Designing a minibinder against TnpV from Adlercreutzia

The target is the TnpV protein from Adlercreutzia: MIPSLTKGAKMNVEYRKEDEMMMPNLSPAQSQATDLGVFAARRLRFLKEEKPALYTDLLTSGKLDAHLAEIDKSASEMMEALVRRTAKAQGIDESLKREDPVRWAQSMGEIQATADGTVMREVVLT

The starting design is a 65-residue minibinder: MNYEGMSPDEIFDAVYERLSDAEKEKMRQNLGMLKYAFRWMYIDAEEDPEKAVEEFLVLVKAMMR

Here is the predicted structure of the unmutated complex.
């Protein structure tokens, strides 16, 4: 059982309506669920598909949940740091959010999409 | 609405489903950007869902002009 991956009690991403029906694949590399633990879900798929021996070792030793939680934490921390740094460098700040929220959202969306690709390559898909 | 125990993506989906058909149609081609924007609003609100939803609805209103 993998009960500790999410605060929202979302454990697995296979048929999240919001992911399959509502999201137009802005996530880099993979069109996957976007609930709490999105990076954990992507890591799990990667392990099953590309690292089956490691997947089996983690699963049978009872360490899979801890591994996925660690990956999700590291990926989320890197994501937040990249987005904050890039937004600061581009002058995307709270005043823009108040004055022109649509423009702020467009800029932050682009920054997040780029950062997501970096985090996937450097943390999740290793 | 009670957001207790919900992830930011769950909160987004719940709020989106309560929007009007006109609002949903306007947002449809930008759902990914809007989901990213909401996740960031949630972080900036220090994980306070009511504040994040309030800011999101301001964005929705701006898009409907």
């Amino acid at each position: 059982m993998i009960p500790s991956l999410t605060k929202g009690a979302k454990m697995n991403v296979e048929y999240r309506k919001e992911d399959e029906m509502m999201m137009p694949n802005l996530s880099p590399a993979q069109s996957q669920a976007t609930d709490l633990g999105v990076f954990a879900a992507r890591r799990l798929r990667f392990l099953k598909e590309e690292k089956p021996a490691l997947y089996t070792d983690l699963l049978t030793s009872g360490k899979l949940d801890a591994h996925l939680a660690e990956i999700d934490k590291s990926a989320s921390e890197m994501m937040e740091a990249l987005v904050r740094r890039t937004a600061k460098a581009q002058g995307i700040d709270e005043s823009l959010k108040r004055e022109d929220p649509v423009r702020w959202a467009q800029s932050m969306g682009e920054i997040q999409a780029t950062a997501d690709g970096t985090v996937m390559r450097e943390v999740v898909l290793t | 609405m009670n957001y207790e125990g919900m992830s930011p993506d769950e909160i987004f989906d719940a709020v989106y489903e309560r929007l009007s058909d006109a609002e949903k149609e306007k947002m449809r081609q930008n759902l990914g950007m809007l989901k990213y924007a909401f996740r960031w609003m949630y972080i900036d609100a220090e994980e306070d869902p009511e504040k994040a939803v309030e800011e999101f609805l301001v964005l929705v209103k701006a898009m409907m002009r």

All structures and binding outcomes here come from computation, not measurement.

Step 1 makes M33→Y and R39→K in the binder's second helix. M33 rests against target A105 and Q106, while R39 has no consistent partner. The thing to know about this pair is that it greatly weakens the predicted interaction. The variant cannot be placed reliably on the target. A rigid ring may fit poorly where flexible methionine lay, but the two substitutions are not separated.

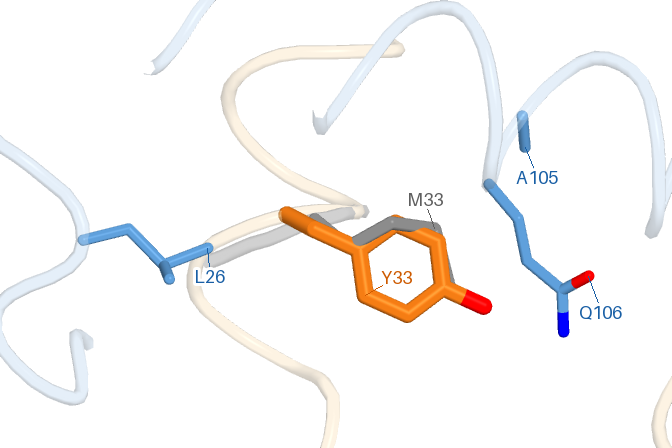
M33→Y laid onto the earlier pose near target A105 and Q106, with the old side chain gray, the new one orange and target residues blue. Each close-up shows one of several predicted models, with close polar atoms joined by dashes; a bond that most other predictions lack is treated as absent in the text.

Step 2 returns to the starting design with I43→E and A62→G. I43 touches target E80, and A62, in the third helix, touches target P101. It would seem that these leave predicted affinity much lower, with no dependable binding arrangement. Glutamate could repel E80, and glycine could loosen the helix, so either may be responsible.

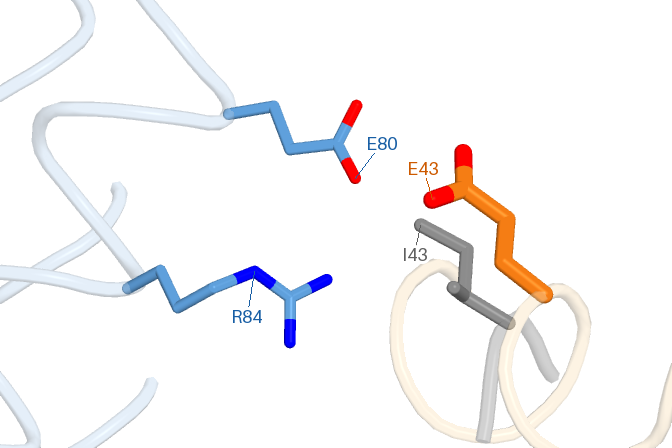
I43→E beside target E80 and R84.

Step 3 makes Y16→F in the first helix, where the tyrosine has no lasting contact with the target. Here removing a single hydroxyl sharply lowers predicted binding and leaves the docking uncertain. The contacts do not explain this result.

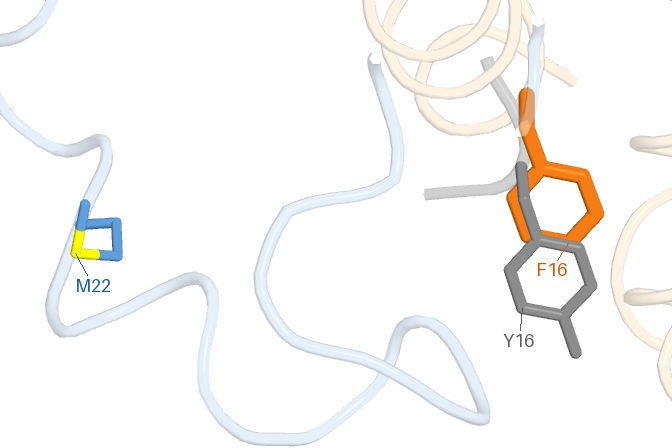
Y16→F near target M22.

Step 4 makes V58→A in the third helix, at another position without a regular target partner. The thing to know about V58→A is that the modelled interaction becomes far weaker. No trustworthy complex emerges. Valine may support the binder's own fold, which a smaller side chain would do less well, though the interface offers no evidence for this.

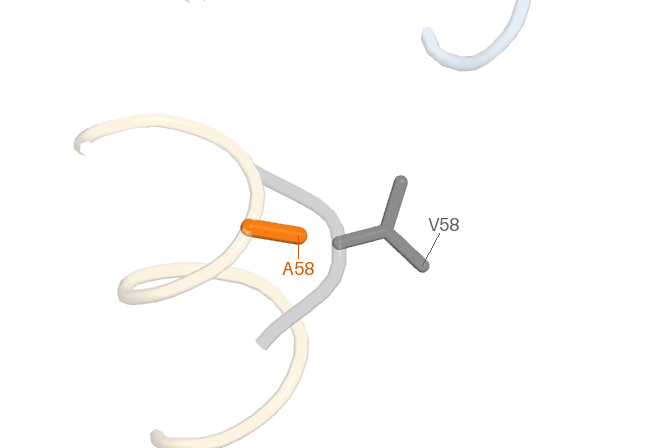
V58→A, with no target residue close enough to be drawn.

Step 5 combines D44→N and L59→Q. D44 forms a salt bridge with target R84 while lying near the like charge of target E94. L59 covers target P101, V102 and A105. Expected affinity would seem to be much lower, and the binder's position is unresolved. Asparagine gives up a charge pairing and glutamine puts a polar group on a nonpolar patch, both plausible costs.

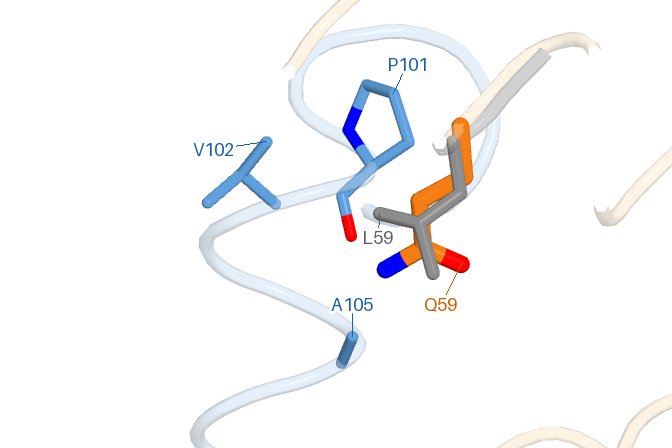
L59→Q laid onto the earlier pose, by target P101, V102 and A105.

Step 6 makes G5→A and Y36→K. G5 is in a loop with no steady partner. Y36, in the second helix, lies against target G109, Q112 and A113, and has a backbone hydrogen bond to Q112. Here the pair lowers computed binding steeply, and no clear placement is found. A long, charged lysine may suit this uncharged patch poorly, or the loop may need glycine's flexibility.

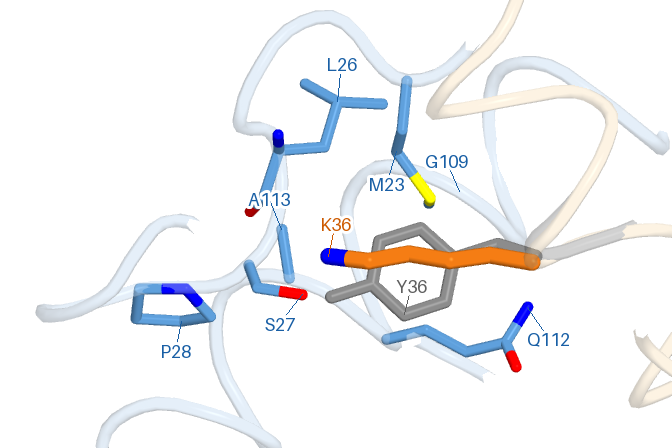
Y36→K laid onto the earlier pose, near target G109, Q112 and A113.

Step 7 makes W40→Y. This second-helix tryptophan spans target E80, V83, R84, W104 and M108. The thing to know about W40→Y is that it severely weakens the predicted interaction. The model no longer settles on a complex. Tyrosine is still aromatic, but its smaller ring and polar tip probably cannot replace tryptophan's broad contact surface.

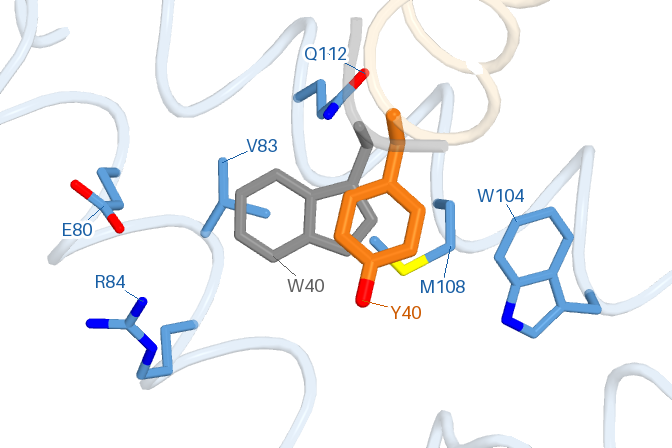
W40→Y among target E80, V83, R84, W104 and M108.

Step 8 makes A37→D and E55→R. A37, in the second helix, sits against target A105, and E55, in the third, forms a salt bridge with target K97. It would seem that these leave modelled affinity far lower, without a credible docking. Aspartate may bury a charge in a close nonpolar contact, while arginine could turn attraction to K97 into repulsion.

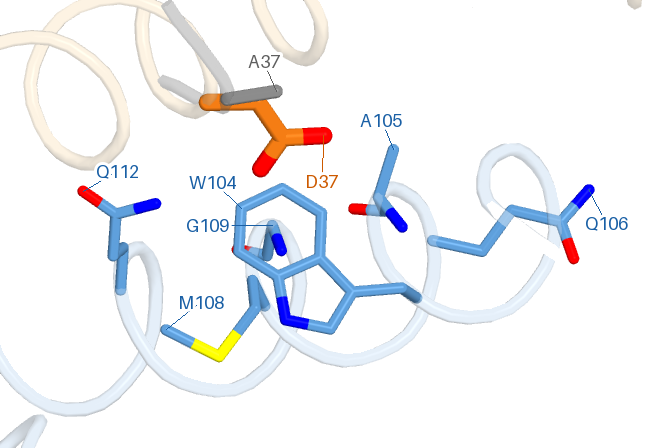
A37→D laid onto the earlier pose, near target W104, A105 and M108.

Step 9 makes Y36→S alone, replacing the ring that lies on target G109, Q112 and A113. Here the substitution raises predicted binding, and this variant becomes the current lead. S36 keeps the backbone hydrogen bond to Q112 but loses the packing, and the binder shifts on the target. Perhaps the ring was obstructing a better overall fit, so a side chain that makes contacts is not necessarily helping.

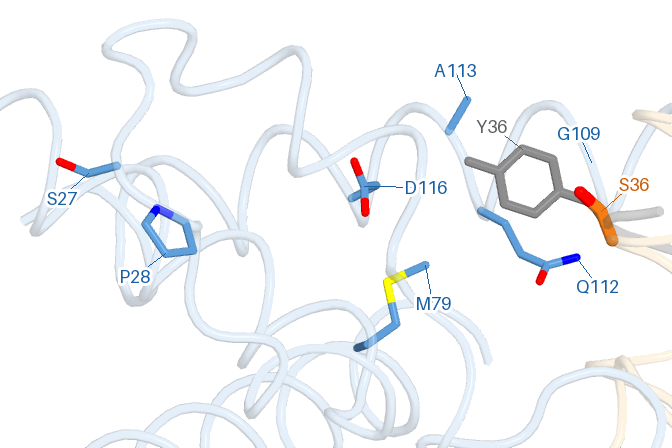
Y36→S near target G109, Q112 and A113.

Step 10 adds S36→V and R39→K to the current lead. S36 has its backbone hydrogen bond to target Q112, and R39 has no consistent partner. The thing to know about this pair is that it greatly strengthens the predicted interaction, so both are carried forward. The binder moves again. V36 nestles against target G109 and Q112 in place of the backbone bond, K39 and W40 each gain a hydrogen bond to Q112, and I43 loses its close contact with target E80. Valine may restore nonpolar contact without tyrosine's bulk, though the credit cannot be divided. R39→K also appeared in step 1, which shows how little a pair reveals about either member.

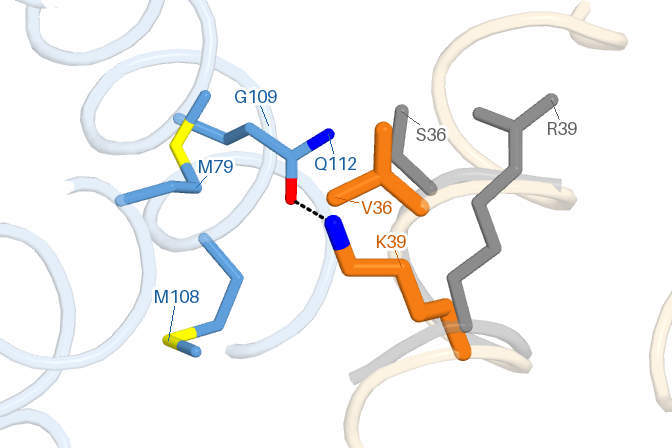
S36→V and R39→K near target M108, G109 and Q112.

Step 11 makes E55→Y and L59→A. E55 pairs with target K97 and lies near target E94, while L59 covers target P101, V102 and A105. It would seem that computed affinity ends up far below that of the current lead, with the docking in doubt. Tyrosine cannot form the salt bridge, and alanine is probably too short to cover the patch.

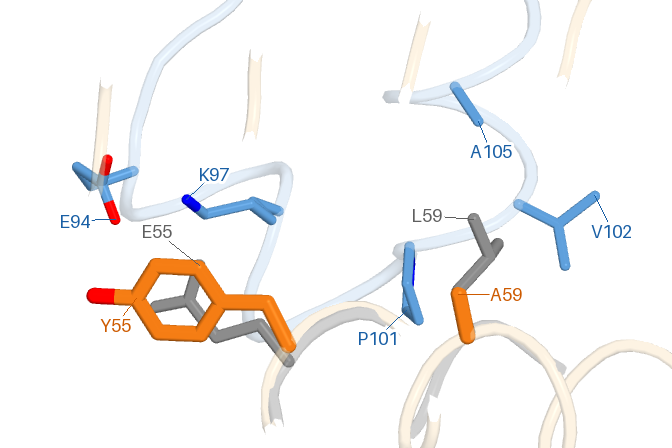
L59→A and E55→Y laid onto the earlier pose, near target E94, K97, P101, V102 and A105.

Step 12 pairs V58→T with L59→A. In the current lead V58 only grazes target P101, next to the patch under L59. Here predicted binding drops heavily, and the complex is poorly defined. The recurrence of L59→A suggests that leucine matters, but it is not isolated, and step 4 shows that position 58 can be sensitive by itself.

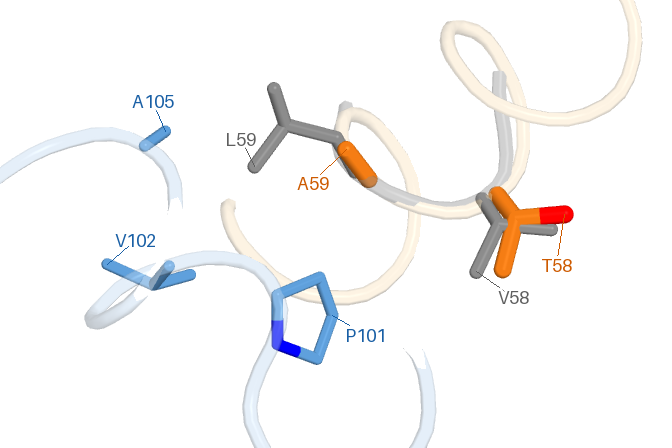
L59→A and V58→T laid onto the earlier pose, by target P101, V102 and A105.

Step 13 makes M33→F and A37→R. Both old residues touch target A105, and M33 also reaches target Q106. The thing to know about these substitutions is that they leave the modelled interaction much weaker. No convincing bound arrangement remains. Both add bulk, and arginine adds charge, where the two helices probably need to approach closely.

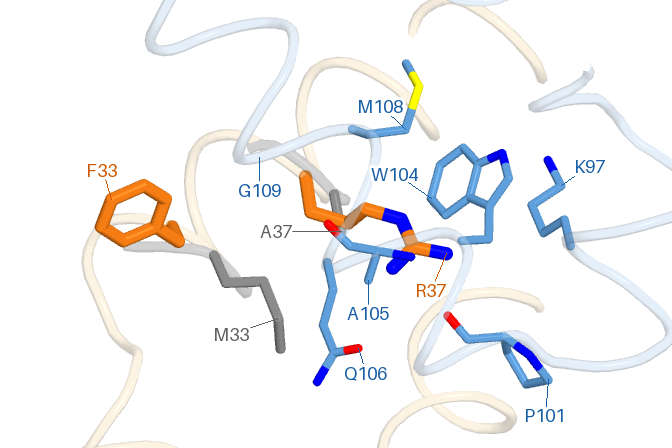
M33→F and A37→R laid onto the earlier pose, near target W104, A105 and Q106.

Step 14 makes P8→V in the first helix, where proline has no sustained contact with the target. It would seem that P8→V leaves predicted affinity about where it was, and it is not kept. The binder shifts, but valine finds no partner either, which probably explains the tolerance.

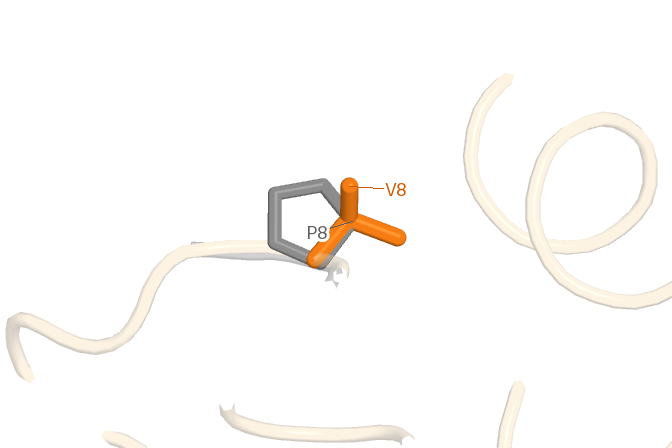
P8→V, with the old binder laid onto the new pose and no target residue close enough to be drawn.

Step 15 makes V36→Y and A62→V. V36 lies against target G109 and Q112, and A62 just brushes target P101 and V102. Here the pair lowers expected binding markedly, and the binder has no reliable placement. This agrees with step 9, where removing tyrosine helped, although a branched valine at position 62 could also contribute.

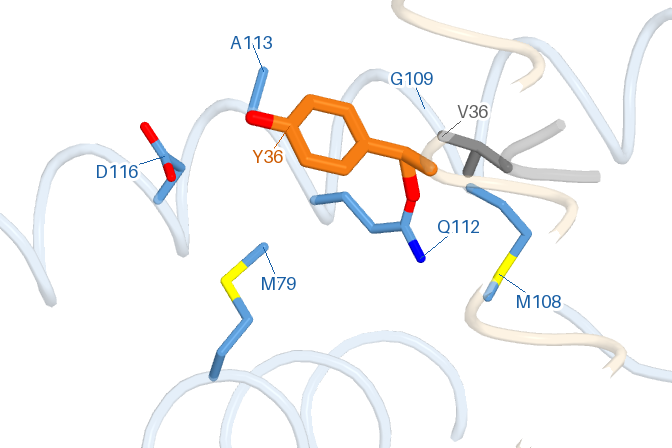
V36→Y near target G109, Q112 and A113.

Step 16 makes K39→L and A62→E. K39 hydrogen-bonds to target Q112, and A62 lightly touches target P101 and V102. The thing to know about this pair is that it leaves the predicted interaction essentially alone, so the current lead stands. In a shifted arrangement, L39 only skims Q112 and E62 rests on P101. Either the lysine's hydrogen bond is dispensable or the firmer contact at position 62 makes up for it.

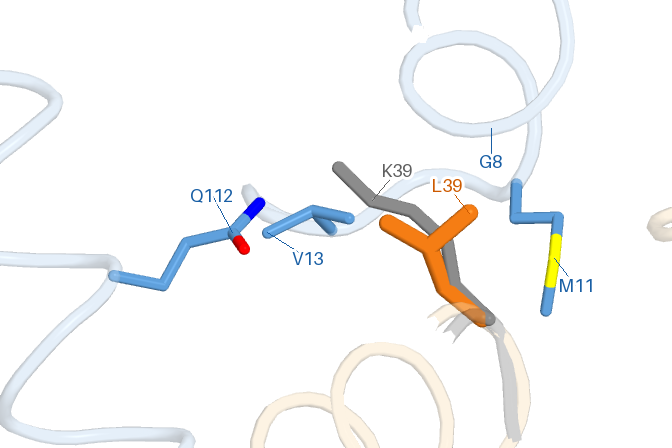
K39→L near target Q112, with the old binder laid onto the new pose.

Step 17 makes K39→S and I43→K. K39 has its hydrogen bond to target Q112, and I43 now makes only faint contact with target E80 and R84. It would seem that these leave predicted affinity higher, and the variant becomes the current lead. The binder shifts, S39 has no steady partner, and K43 merely grazes R84. These contacts do not explain the gain. Lysine might suit the vicinity of acidic E80 better than the glutamate of step 2, but no salt bridge appears, and neither substitution is tested alone.

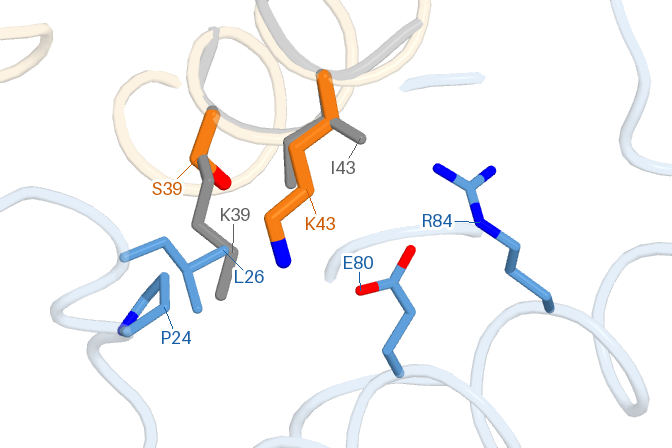
K39→S and I43→K near target E80 and R84, with the old binder laid onto the new pose.

Step 18 makes M33→W alone, at the contact with target A105 and Q106. Here computed binding falls far below that of the current lead, and the docking becomes unreliable. This isolates position 33. Together with the tyrosine and phenylalanine variants, it suggests that the site accommodates a slender, flexible chain better than an aromatic ring.

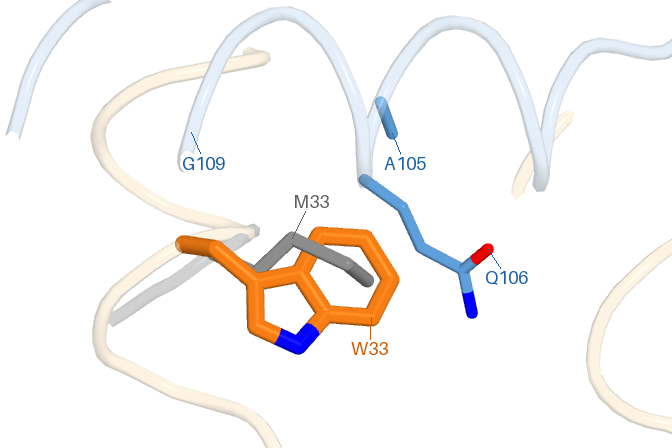
M33→W laid onto the earlier pose, by target A105, Q106 and G109.

Step 19 makes L31→Q and A62→Y. L31, in the second helix, has no regular target partner, and A62 lies at the edge of target P101 and V102. The thing to know about this pair is that it greatly weakens the predicted interaction, leaving no well-defined complex. Glutamine may disturb the binder's own packing, or the ring may fit badly. Since glutamate was tolerated at position 62 in step 16, being larger than alanine is not enough to explain the loss.

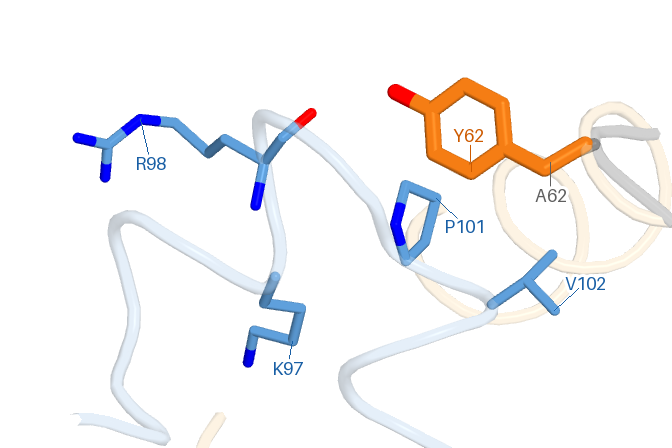
A62→Y laid onto the earlier pose, near target K97, R98, P101 and V102.

The best design overall comes from step 17. It differs from the start by Y36→V, R39→S and I43→K, is predicted to bind far better, and has a confidently modelled interface.

Its sequence is: MNYEGMSPDEIFDAVYERLSDAEKEKMRQNLGMLKVAFSWMYKDAEEDPEKAVEEFLVLVKAMMR

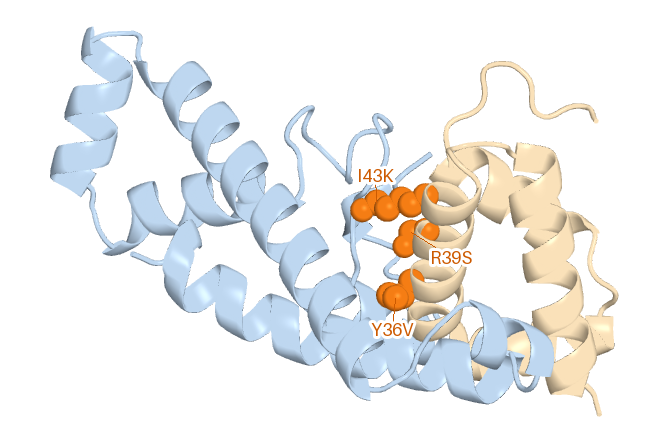
The whole final complex, with the target pale blue, the binder pale orange and the side chains that differ from the start as orange spheres.

The predictions favor a binder that lays its second and third helices against the helical face around target W104 and A105. At the center they favor tryptophan at binder position 40, covering target E80, V83, R84, W104 and M108 and hydrogen-bonding to Q112, with binder M41 alongside on target K97 and W104. Around target A105 they favor nonpolar residues of the appropriate shape: flexible M33, small A37, and L59, which extends onto target P101 and V102. Against target Q112, they favor a compact side chain at binder position 36, with valine in the best design. In that design, binder S7 also adds a loop contact with target P28.

The favored design keeps acidic binder residues D44 and E55 opposite target R84 and K97, despite nearby target E94. The case for these, as for A37 and L59, rests on paired substitutions. Binder positions 39 and 43 are favored as serine and lysine together, though neither makes a strong contact.

The predictions argue against aromatic rings at binder positions 33 and 36 and against tyrosine at 40. Less directly, they argue against charge at 37, a short or polar residue at 59, an acid at 43, and loss of either salt bridge. They also favor keeping binder Y16 and V58, where even modest substitutions are costly despite little or no contact with the target.